The target is ribonuclease HI from Enterococcaceae: MLNVYTDGASAGNPGPSGLGLLITGENIHQQINLPLPDMDNHEAEWVAICYALHYLIKNNDTNQTIILHSDSKTAMQIIQQNQTKKPKFKPYLNFIQAHTDFFPLILFQWIPEKQNKGADSLAKQGLQQAKNCSNQEKLAKSIAFLHEA

The starting antibody Fv, with VH and VL each numbered sequentially: VH: EVQLVESGGGLVQPGGSLRLSCAASGFDLSYQRMNWVRQAPGKGLEWVGEIKSKPADGTTHYAESVKGRFTISRDDSKNSLYLQMNSLKTEDTAVYYCARREWIQVGNMFSFSGLGPWGQGTTVTVSS VL: DIVMTQTPLSLSVTPGQPASISCKSSQSLLDENLVTLLNWVLQKPGQSPQRLIYEVSNRFSGVPDRFSGSGSGTDFTLKISRVEAEDVGVYYCMQDLHLPTFGQGTKLEIK

Here is the predicted structure of the unmutated complex.
């Protein structure tokens, strides 16, 4: 079983952004941060969830139970409803719906922000990297996976 | 609102072929695992098969009773799911439903591993 | 394939009386993470199937509290504490641990 914690951070609406991913399990502890191109905080939360699925699939970590934790109540509610009328979030929901098919069992859990401090810290590190980067083409590489269908 | 509408049922001879359609609205069918379930007259529900999402290679799985004779496919441009039925037998006489993958709540968590919502069904009769 | 066996196949109940339906699986439905993927589905006369109970004992939204599920491993039970006229239909247990399979169904009728 893997516990996967996700968080996004943004300095503006839109502004420099980052994601954090913390993976824990029996004898497993992985910490990932990435800078993101300019987006708002809601988008960064969605991108963090999508990236978690992408990362697990790419590293062949799909053949065990995954519990994905997020402190974004909005994202968790929309995923649970399995539909959205908001055009801004629909591409991310579509990505999540499609990529959960790679997992025999994946569970989603909303958690309070105070229980997500590890992922929050990683997201802020990614955000700082984005603030220090002047090359938007380099930042856009972090989200290229969203368009690999 | 999520809706599924099956069509294409009818009367067909044993050994014949028929193609069922399931039109989806309220969601993008290509990103969903989709299922066919059938119900013979006076009988229970029988799962027929599934097709995984397009990014998951659209992998299909079938019940043993239909394997090799039935093929599930989708058409993204029409947001539609299909069941191609070949070499039909009288045992294939049933109402055919399509169903989306359903989320289920597991304690304070949730997962995409149930069946629903369901369409209204389309009737296939295989008779000489 | 996991074989699901329901008993009884038919049940006739006086309104207001309890009903009980047994479902047995050919192998344990408990996965490695202690999640038991056993669901109950109701098909009312002339209607499409509808969800009733998930993960043994949890009611879907809109399902009355007179419906309860229990069981573990290979043995599961659906109970209706007080049958009402609207409860008529066919009840199926279903597993989703592997490729989905259904029980034979139990037809509930009012006596």
């Amino acid at each position: 079983m893997l516990n996967v914690y996700t968080d996004g951070a943004s300095a503006g609406n839109p502004g420099p952004s980052g994601l954090g991913l913390l993976i824990t399990g029996e004898n497993i502890h992985q910490q990932i941060n990435l800078p993101l191109p300019d987006m708002d905080n809601h988008e960064a939360e969605w991108v963090a969830i999508c990236y978690a699925l992408h990362y697990l699939i790419k590293n062949n970590d799909t053949n065990q139970t995954i519990i994905l934790h997020s402190d974004s109540k909005t994202a968790m509610q929309i995923i649970q409803q399995n539909q959205t009328k908001k055009p801004k979030f629909k591409p991310y929901l579509n990505f999540i719906q499609a990529h959960t098919d790679f997992f025999p069992l994946i569970l989603f859990q909303w958690i309070p922000e105070k229980q997500n401090k590890g992922a929050d810290s990683l997201a802020k590190q990614g955000l700082q990297q984005a603030k220090n980067c002047s090359n938007q083409e380099k930042l856009a590489k972090s989200i290229a996976f969203l368009h690999e269908a | 609102e999520v809706q599924l509408v099956e069509s294409g049922g009818g009367l067909v001879q044993p050994g014949g072929s028929l193609r069922l359609s399931c039109a989806a609205s309220g969601f993008d069918l290509s990103y969903q695992r989709m299922n066919w379930v059938r119900q013979a007259p006076g009988k229970g529900l029988e799962w027929v098969g599934e097709i995984k999402s397009k990014p998951a290679d659209g992998t299909t799985h079938y019940a043993e009773s239909v394997k090799g004779r039935f093929t599930i496919s989708r058409d993204d441009s029409k947001n539609s799911l299909y069941l191609q039925m070949n070499s039909l037998k009288t045992e294939d006489t049933a109402v055919y439903y399509c169903a989306r993958r359903e989320w289920i709540q597991v304690g304070n968590m949730f997962s995409f591993s149930g069946l629903g919502p369901w369409g209204q069904g389309t009737t296939v009769t295989v008779s000489s | 394939d996991i074989v699901m066996t329901q008993t009884p196949l038919s049940l006739s109940v006086t309104p207001g009386q309890p009903a009980s339906i047994s479902c047995k699986s050919s192998q344990s439905l408990l996965d490695e993470n202690l999640v038991t993927l056993l669901n109950w589905v109701l098909q009312k006369p002339g209607q499409s199937p509808q969800r009733l109970i998930y993960e043994v004992s949890n009611r879907f939204s809109g399902v009355p509290d007179r419906f309860s599920g229990s069981g573990s491993g290979t043995d599961f039970t659906l109970k209706i504490s007080r049958v009402e006229a609207e409860d008529v239909g066919v009840y199926y247990c279903m597993q989703d641990l592997h490729l989905p399979t259904f029980g034979q169904g139990t037809k509930l009728e009012i006596k």

Every structure and binding outcome here is a prediction, with no experimental measurement behind it.

The first swap is VH A56V, in CDR-H2, where the alanine rests against the target's Asp101 and Phe102. What does it do to predicted binding? It impairs it. The variant cannot be placed reliably on the target, so no contacts explain the loss, though a branched valine may be too bulky here. The alanine stays.

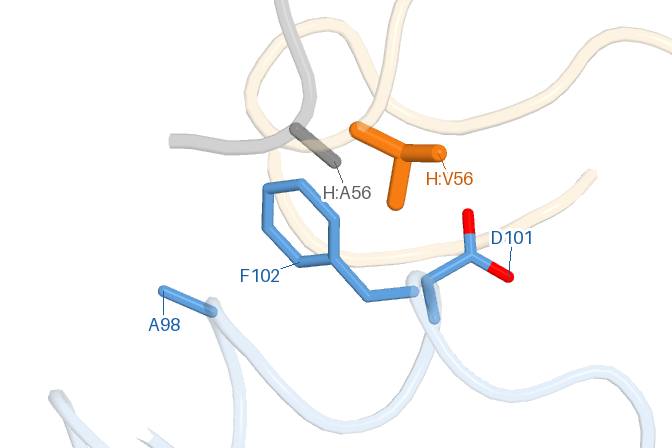
VH A56V beside target Ala98, Asp101 and Phe102, with the old side chain gray, the new one orange and target residues blue. Dashes in these pictures mark polar contacts in a single prediction; the text goes by what most predictions agree on, which may be fewer bonds.

VH Ser111, in CDR-H3, hydrogen-bonds to the backbone of target Ile106 and touches Leu107. How does VH S111Y look for binding? Promising: predicted binding improves, and this becomes the best design so far.

The tyrosine gives up the hydrogen bond and lies against target Leu105 and Leu107. Covering two leucines with a ring is probably worth more than that bond. Other contacts shift too: VH Gln105 gains a hydrogen bond to target Gln80, for example, while VH Gln32 loses one to target Gln97.

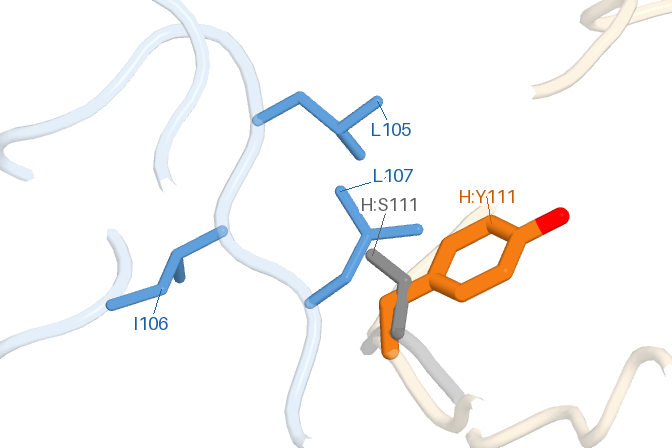
VH S111Y with target Leu105, Ile106 and Leu107.

The next step pairs VH F112L with VL E32D. The CDR-H3 phenylalanine touches target Thr100, and the CDR-L1 glutamate touches target Met1 and Thr65. What is the effect on affinity? Computed affinity increases, and both swaps are carried forward.

VH Leu112 only grazes Thr100, while VL Asp32 leaves Met1 and adds a hydrogen bond to Thr65. VH Trp103 also trades a hydrogen bond to the backbone of target Gln80 for one to Asn82. The shorter acid may suit the threonine's hydroxyl, and the leucine may let its loop settle, but this step cannot divide the credit.

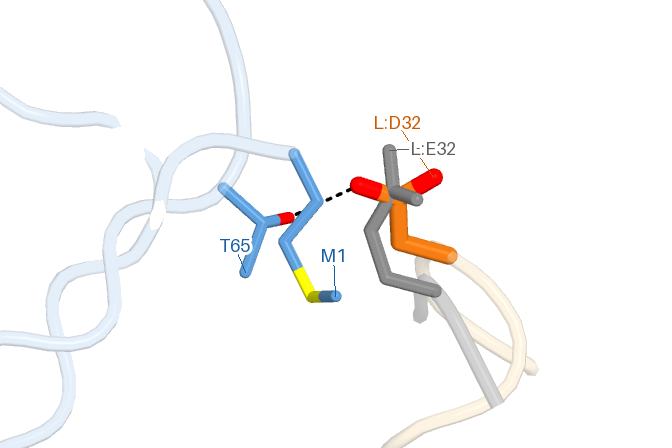
VL E32D with target Met1 and Thr65.

VH Trp103, in CDR-H3, spreads across target Ile79, Gln80, Asn82, Thr100 and Phe108, with that hydrogen bond to Asn82. Is the VH W103P variant a poorer binder than the best design so far? Yes, it is predicted to be far poorer. Of those partners, proline reaches only Gln80. Its small ring offers neither the indole's broad surface nor its hydrogen-bond donor, which probably explains the loss, and it may also bend the loop. The tryptophan is kept.

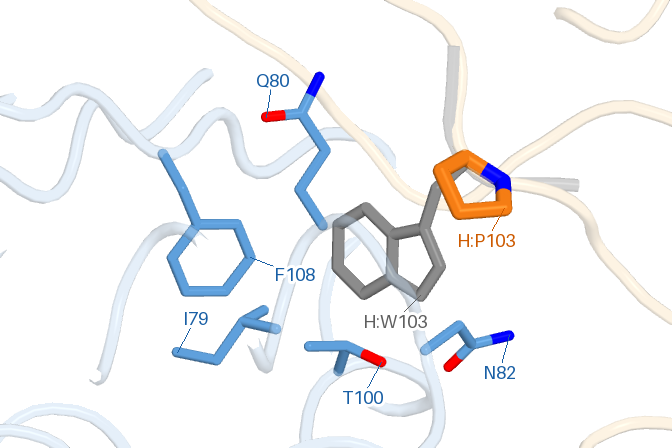
VH W103P with target Ile79, Gln80, Asn82, Thr100 and Phe108.

VH S53T/L112F changes two loops. The CDR-H2 serine sits against target Ala98 and Asp101, hydrogen-bonding to the backbone of the first and through its own backbone to the second, while the leucine just brushes target Thr100. Is the pair harmful or helpful? Very harmful to modelled binding, apparently, so it is set aside.

The threonine keeps the serine's contacts and adds a hydrogen bond to Asp101, and the phenylalanine only skims target Asn82, Thr100 and Leu105. Meanwhile, VH Arg101 loses its salt bridge to target Asp101, and the VH Trp103 hydrogen bond returns from Asn82 to the Gln80 backbone. The larger ring may displace its CDR-H3 neighbours, although either swap could be responsible on this evidence.

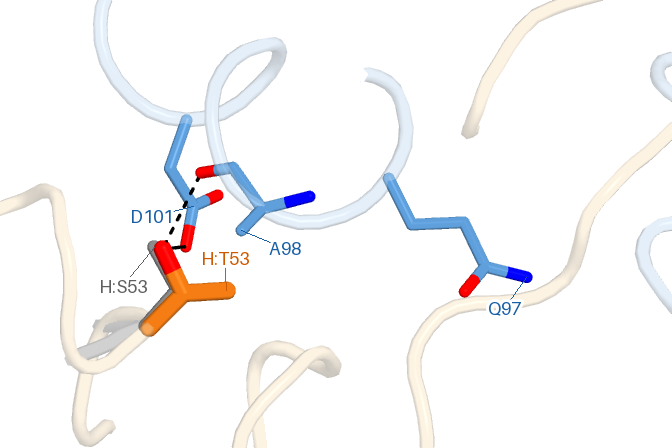
VH S53T with target Gln97, Ala98 and Asp101.

VH P55A/W103P replaces a CDR-H2 proline lying against target Ala98, His99 and Phe102, along with the tryptophan that covers the patch around target Ile79 and Phe108. And predicted binding? It is greatly impaired, and no dependable bound structure emerges. W103P was damaging enough alone to account for this, so little can be learned about P55A. Neither is kept.

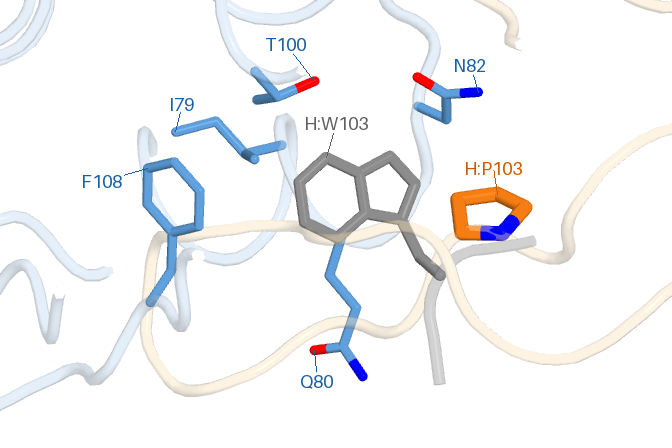
VH W103P, laid onto the earlier design's pose, with target Ile79, Gln80, Asn82, Thr100 and Phe108.

VH Tyr31, in CDR-H1, lies along a target helix at Asn94, Gln97 and Ala98. How does VH Y31D/W103P, which replaces both this ring and the same tryptophan, look for binding? Poor: computed binding deteriorates sharply, and the pair is dropped. The complex is too uncertain to read contacts from. Losing two aromatic surfaces is a plausible cause, but W103P masks whatever Y31D contributes.

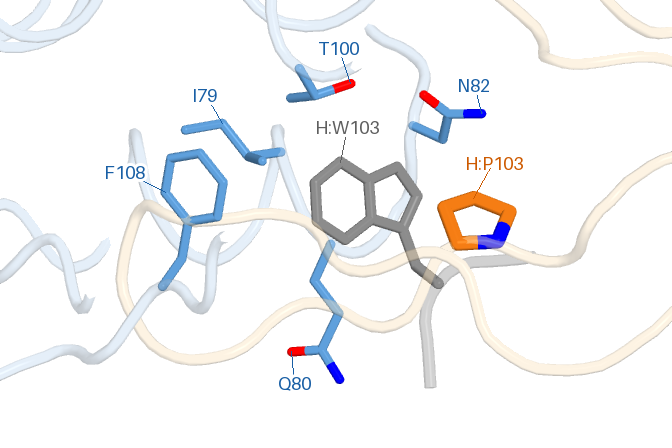
VH W103P from the Y31D/W103P variant, overlaid on the earlier pose, with target Ile79, Gln80, Asn82, Thr100 and Phe108.

VH S53R/L112K puts long, positive side chains in place of the serine bonded to target Ala98 and Asp101 and the leucine near target Thr100. What happens to affinity? Predicted affinity decreases steeply, and both swaps are left behind. An arginine near an aspartate might seem attractive, but the variant finds no trustworthy position on the target. The arginine may lack room against the helix, or the lysine may bring charge into a sheltered spot.

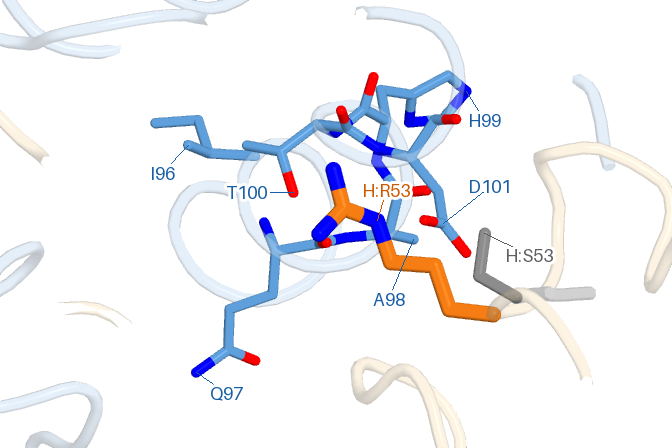
VH S53R, laid onto the earlier design's pose, with target Ile96 through Asp101.

Now VH S53T comes alone, adding one methyl group to the serine beside target Ala98 and Asp101. Is this variant a poorer binder than the best design so far? No, it is predicted to be roughly equivalent, and the swap is not taken up at this step.

Threonine retains a hydroxyl and makes the same contacts, which is probably why it is tolerated. Elsewhere, VH Leu112 settles against target Thr100, and VL Asp31 loses a hydrogen bond to target Thr65. The result points to L112F as the likely problem in S53T/L112F.

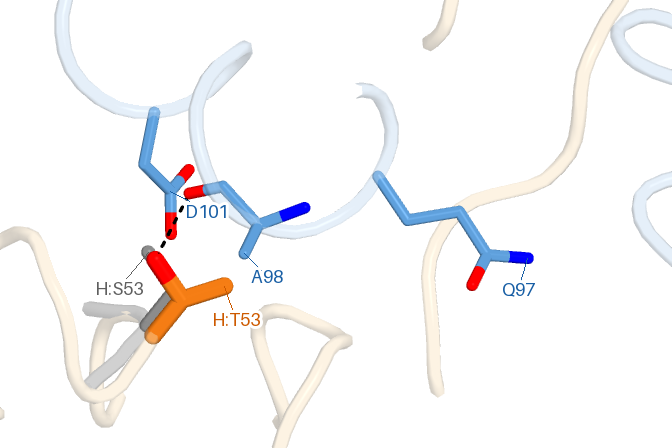
VH S53T as a single swap, with target Gln97, Ala98 and Asp101.

VH S53P/F110G alters that serine again, together with a CDR-H3 phenylalanine that nestles among target Met76, Ile79, Gln80 and Phe108 and shares a backbone-to-backbone hydrogen bond with Phe108. Harmful or helpful? Severely harmful to expected binding, it seems, and the pair goes no further.

With no reliable bound structure, only general chemistry can suggest why. Proline lacks both the serine's hydroxyl and its backbone NH, while glycine removes a hydrophobic ring and loosens the loop. Either might suffice.

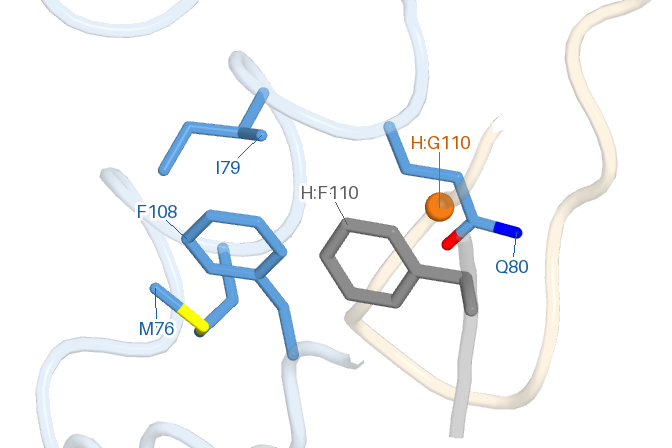
VH F110G, laid onto the earlier design's pose, with target Met76, Ile79, Gln80 and Phe108.

VL Leu34, in CDR-L1, leans on target Met1 and Ile67. What does VL L34G do to predicted binding? It impairs it badly, so the leucine stays. Glycine makes no lasting contact with the target, and the lost hydrophobic packing is the likely cause. The disturbance also seems to spread: although CDR-H1 and CDR-H2 gain hydrogen bonds, VL Asp31 loses its bond to target Thr65 and VH Arg101 its salt bridge to target Asp101.

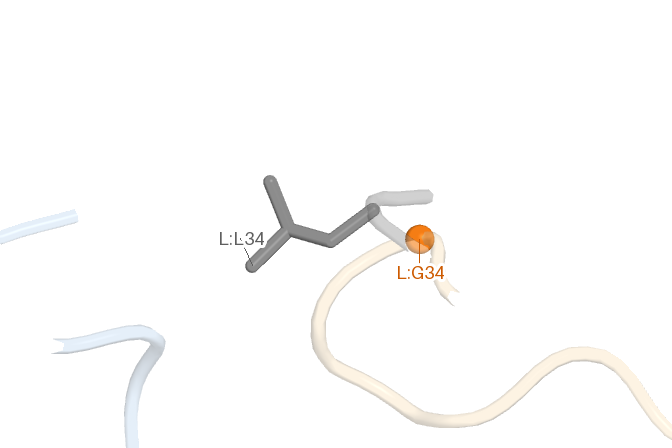
VL L34G, with the old binder laid onto the new pose and no target residue near enough to draw.

VH Y31D now appears alone, replacing the tyrosine that lies along target Asn94, Gln97 and Ala98. How does it look for binding? Poor: modelled binding falls a long way, and the tyrosine is retained.

The aspartate touches only Ala98, and the salt bridge between VH Arg101 and target Asp101 disappears. A short acid probably cannot cover the helix as a ring does, and its charge may be unwelcome on a face that already carries Asp101.

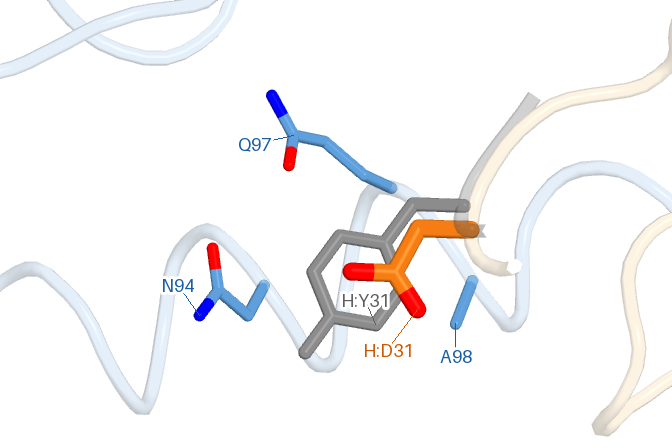
VH Y31D with target Asn94, Gln97 and Ala98.

The next step joins VH S53T to VL D31L. The serine is still bonded to target Ala98 and Asp101, while the CDR-L1 aspartate hydrogen-bonds to target Thr65 and touches Leu105. How does affinity respond? Predicted affinity increases, and both swaps enter the best design so far.

VH Thr53 preserves the serine's contacts. VL Leu31 rests on Leu105 without the bond to Thr65, and VL Asp32 stops packing against Thr65 but keeps its hydrogen bond there. Since S53T alone made little difference, D31L probably supplies the gain, with a nonpolar side chain suiting the target's leucine better than a charged one.

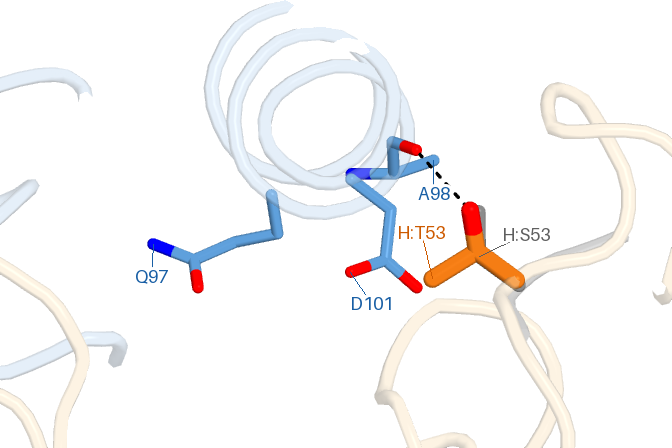
VH S53T from the variant that also carries VL D31L, with target Gln97, Ala98 and Asp101.

VH Trp103 now touches target Ile79, Gln80, Asn82, Gln97, Thr100 and Phe108, hydrogen-bonding to Gln97, and VL Leu34 still meets target Met1 and Ile67. Does combining VH W103P with VL L34G give a poorer binder than the best design so far? Yes, a far poorer one by prediction, with no credible placement on the target. Each swap was costly alone, and together they presumably strip packing from two separate patches. Neither is kept.

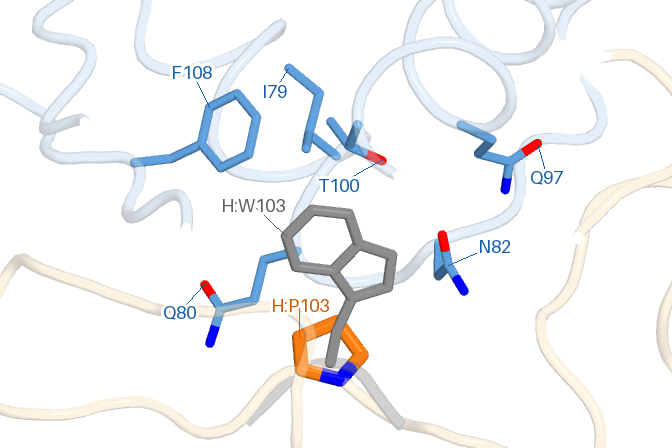
VH W103P with target Ile79, Gln80, Asn82, Gln97, Thr100 and Phe108.

The best design of the series carries VH S53T/S111Y/F112L and VL D31L/E32D, and is predicted to bind far better than the start: VH: EVQLVESGGGLVQPGGSLRLSCAASGFDLSYQRMNWVRQAPGKGLEWVGEIKTKPADGTTHYAESVKGRFTISRDDSKNSLYLQMNSLKTEDTAVYYCARREWIQVGNMFYLSGLGPWGQGTTVTVSS VL: DIVMTQTPLSLSVTPGQPASISCKSSQSLLLDNLVTLLNWVLQKPGQSPQRLIYEVSNRFSGVPDRFSGSGSGTDFTLKISRVEAEDVGVYYCMQDLHLPTFGQGTKLEIK

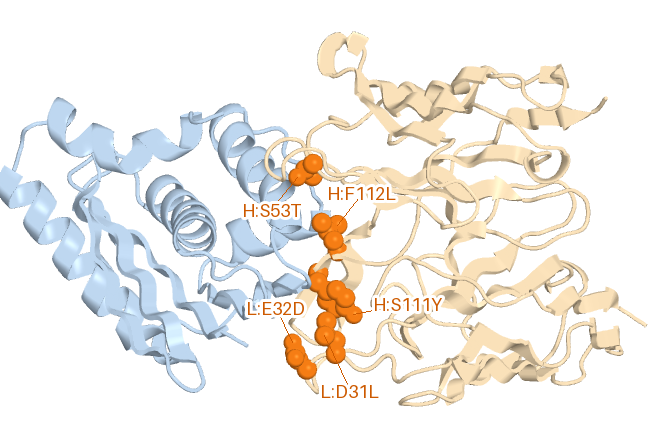
The final complex, with the target pale blue, the binder pale orange and side chains that differ from the start as orange spheres.

Against this target, the predictions favor broad aromatic and hydrophobic contact. Single swaps give the clearest support to tryptophan at VH 103 over target Ile79 and Phe108, tyrosine at VH 31 along the Asn94 to Ala98 helix, tyrosine at VH 111 on target Leu105 and Leu107, and leucine at VL 34 against target Met1 and Ile67. Paired swaps suggest leucine at VL 31, phenylalanine at VH 110, and leucine over phenylalanine at VH 112.

Around these, the favored model places a few polar partners: serine or threonine at VH 53 for the backbone of target Ala98, arginines at VH 33 and VH 101 for target Asp101, and aspartate at VL 32 for target Thr65. The predictions argue against replacing the large contact residues with proline, glycine or a short acid, and against enlarging VH Ala56 to valine. They also disfavor long positive side chains at VH 53 and VH 112, at least in combination.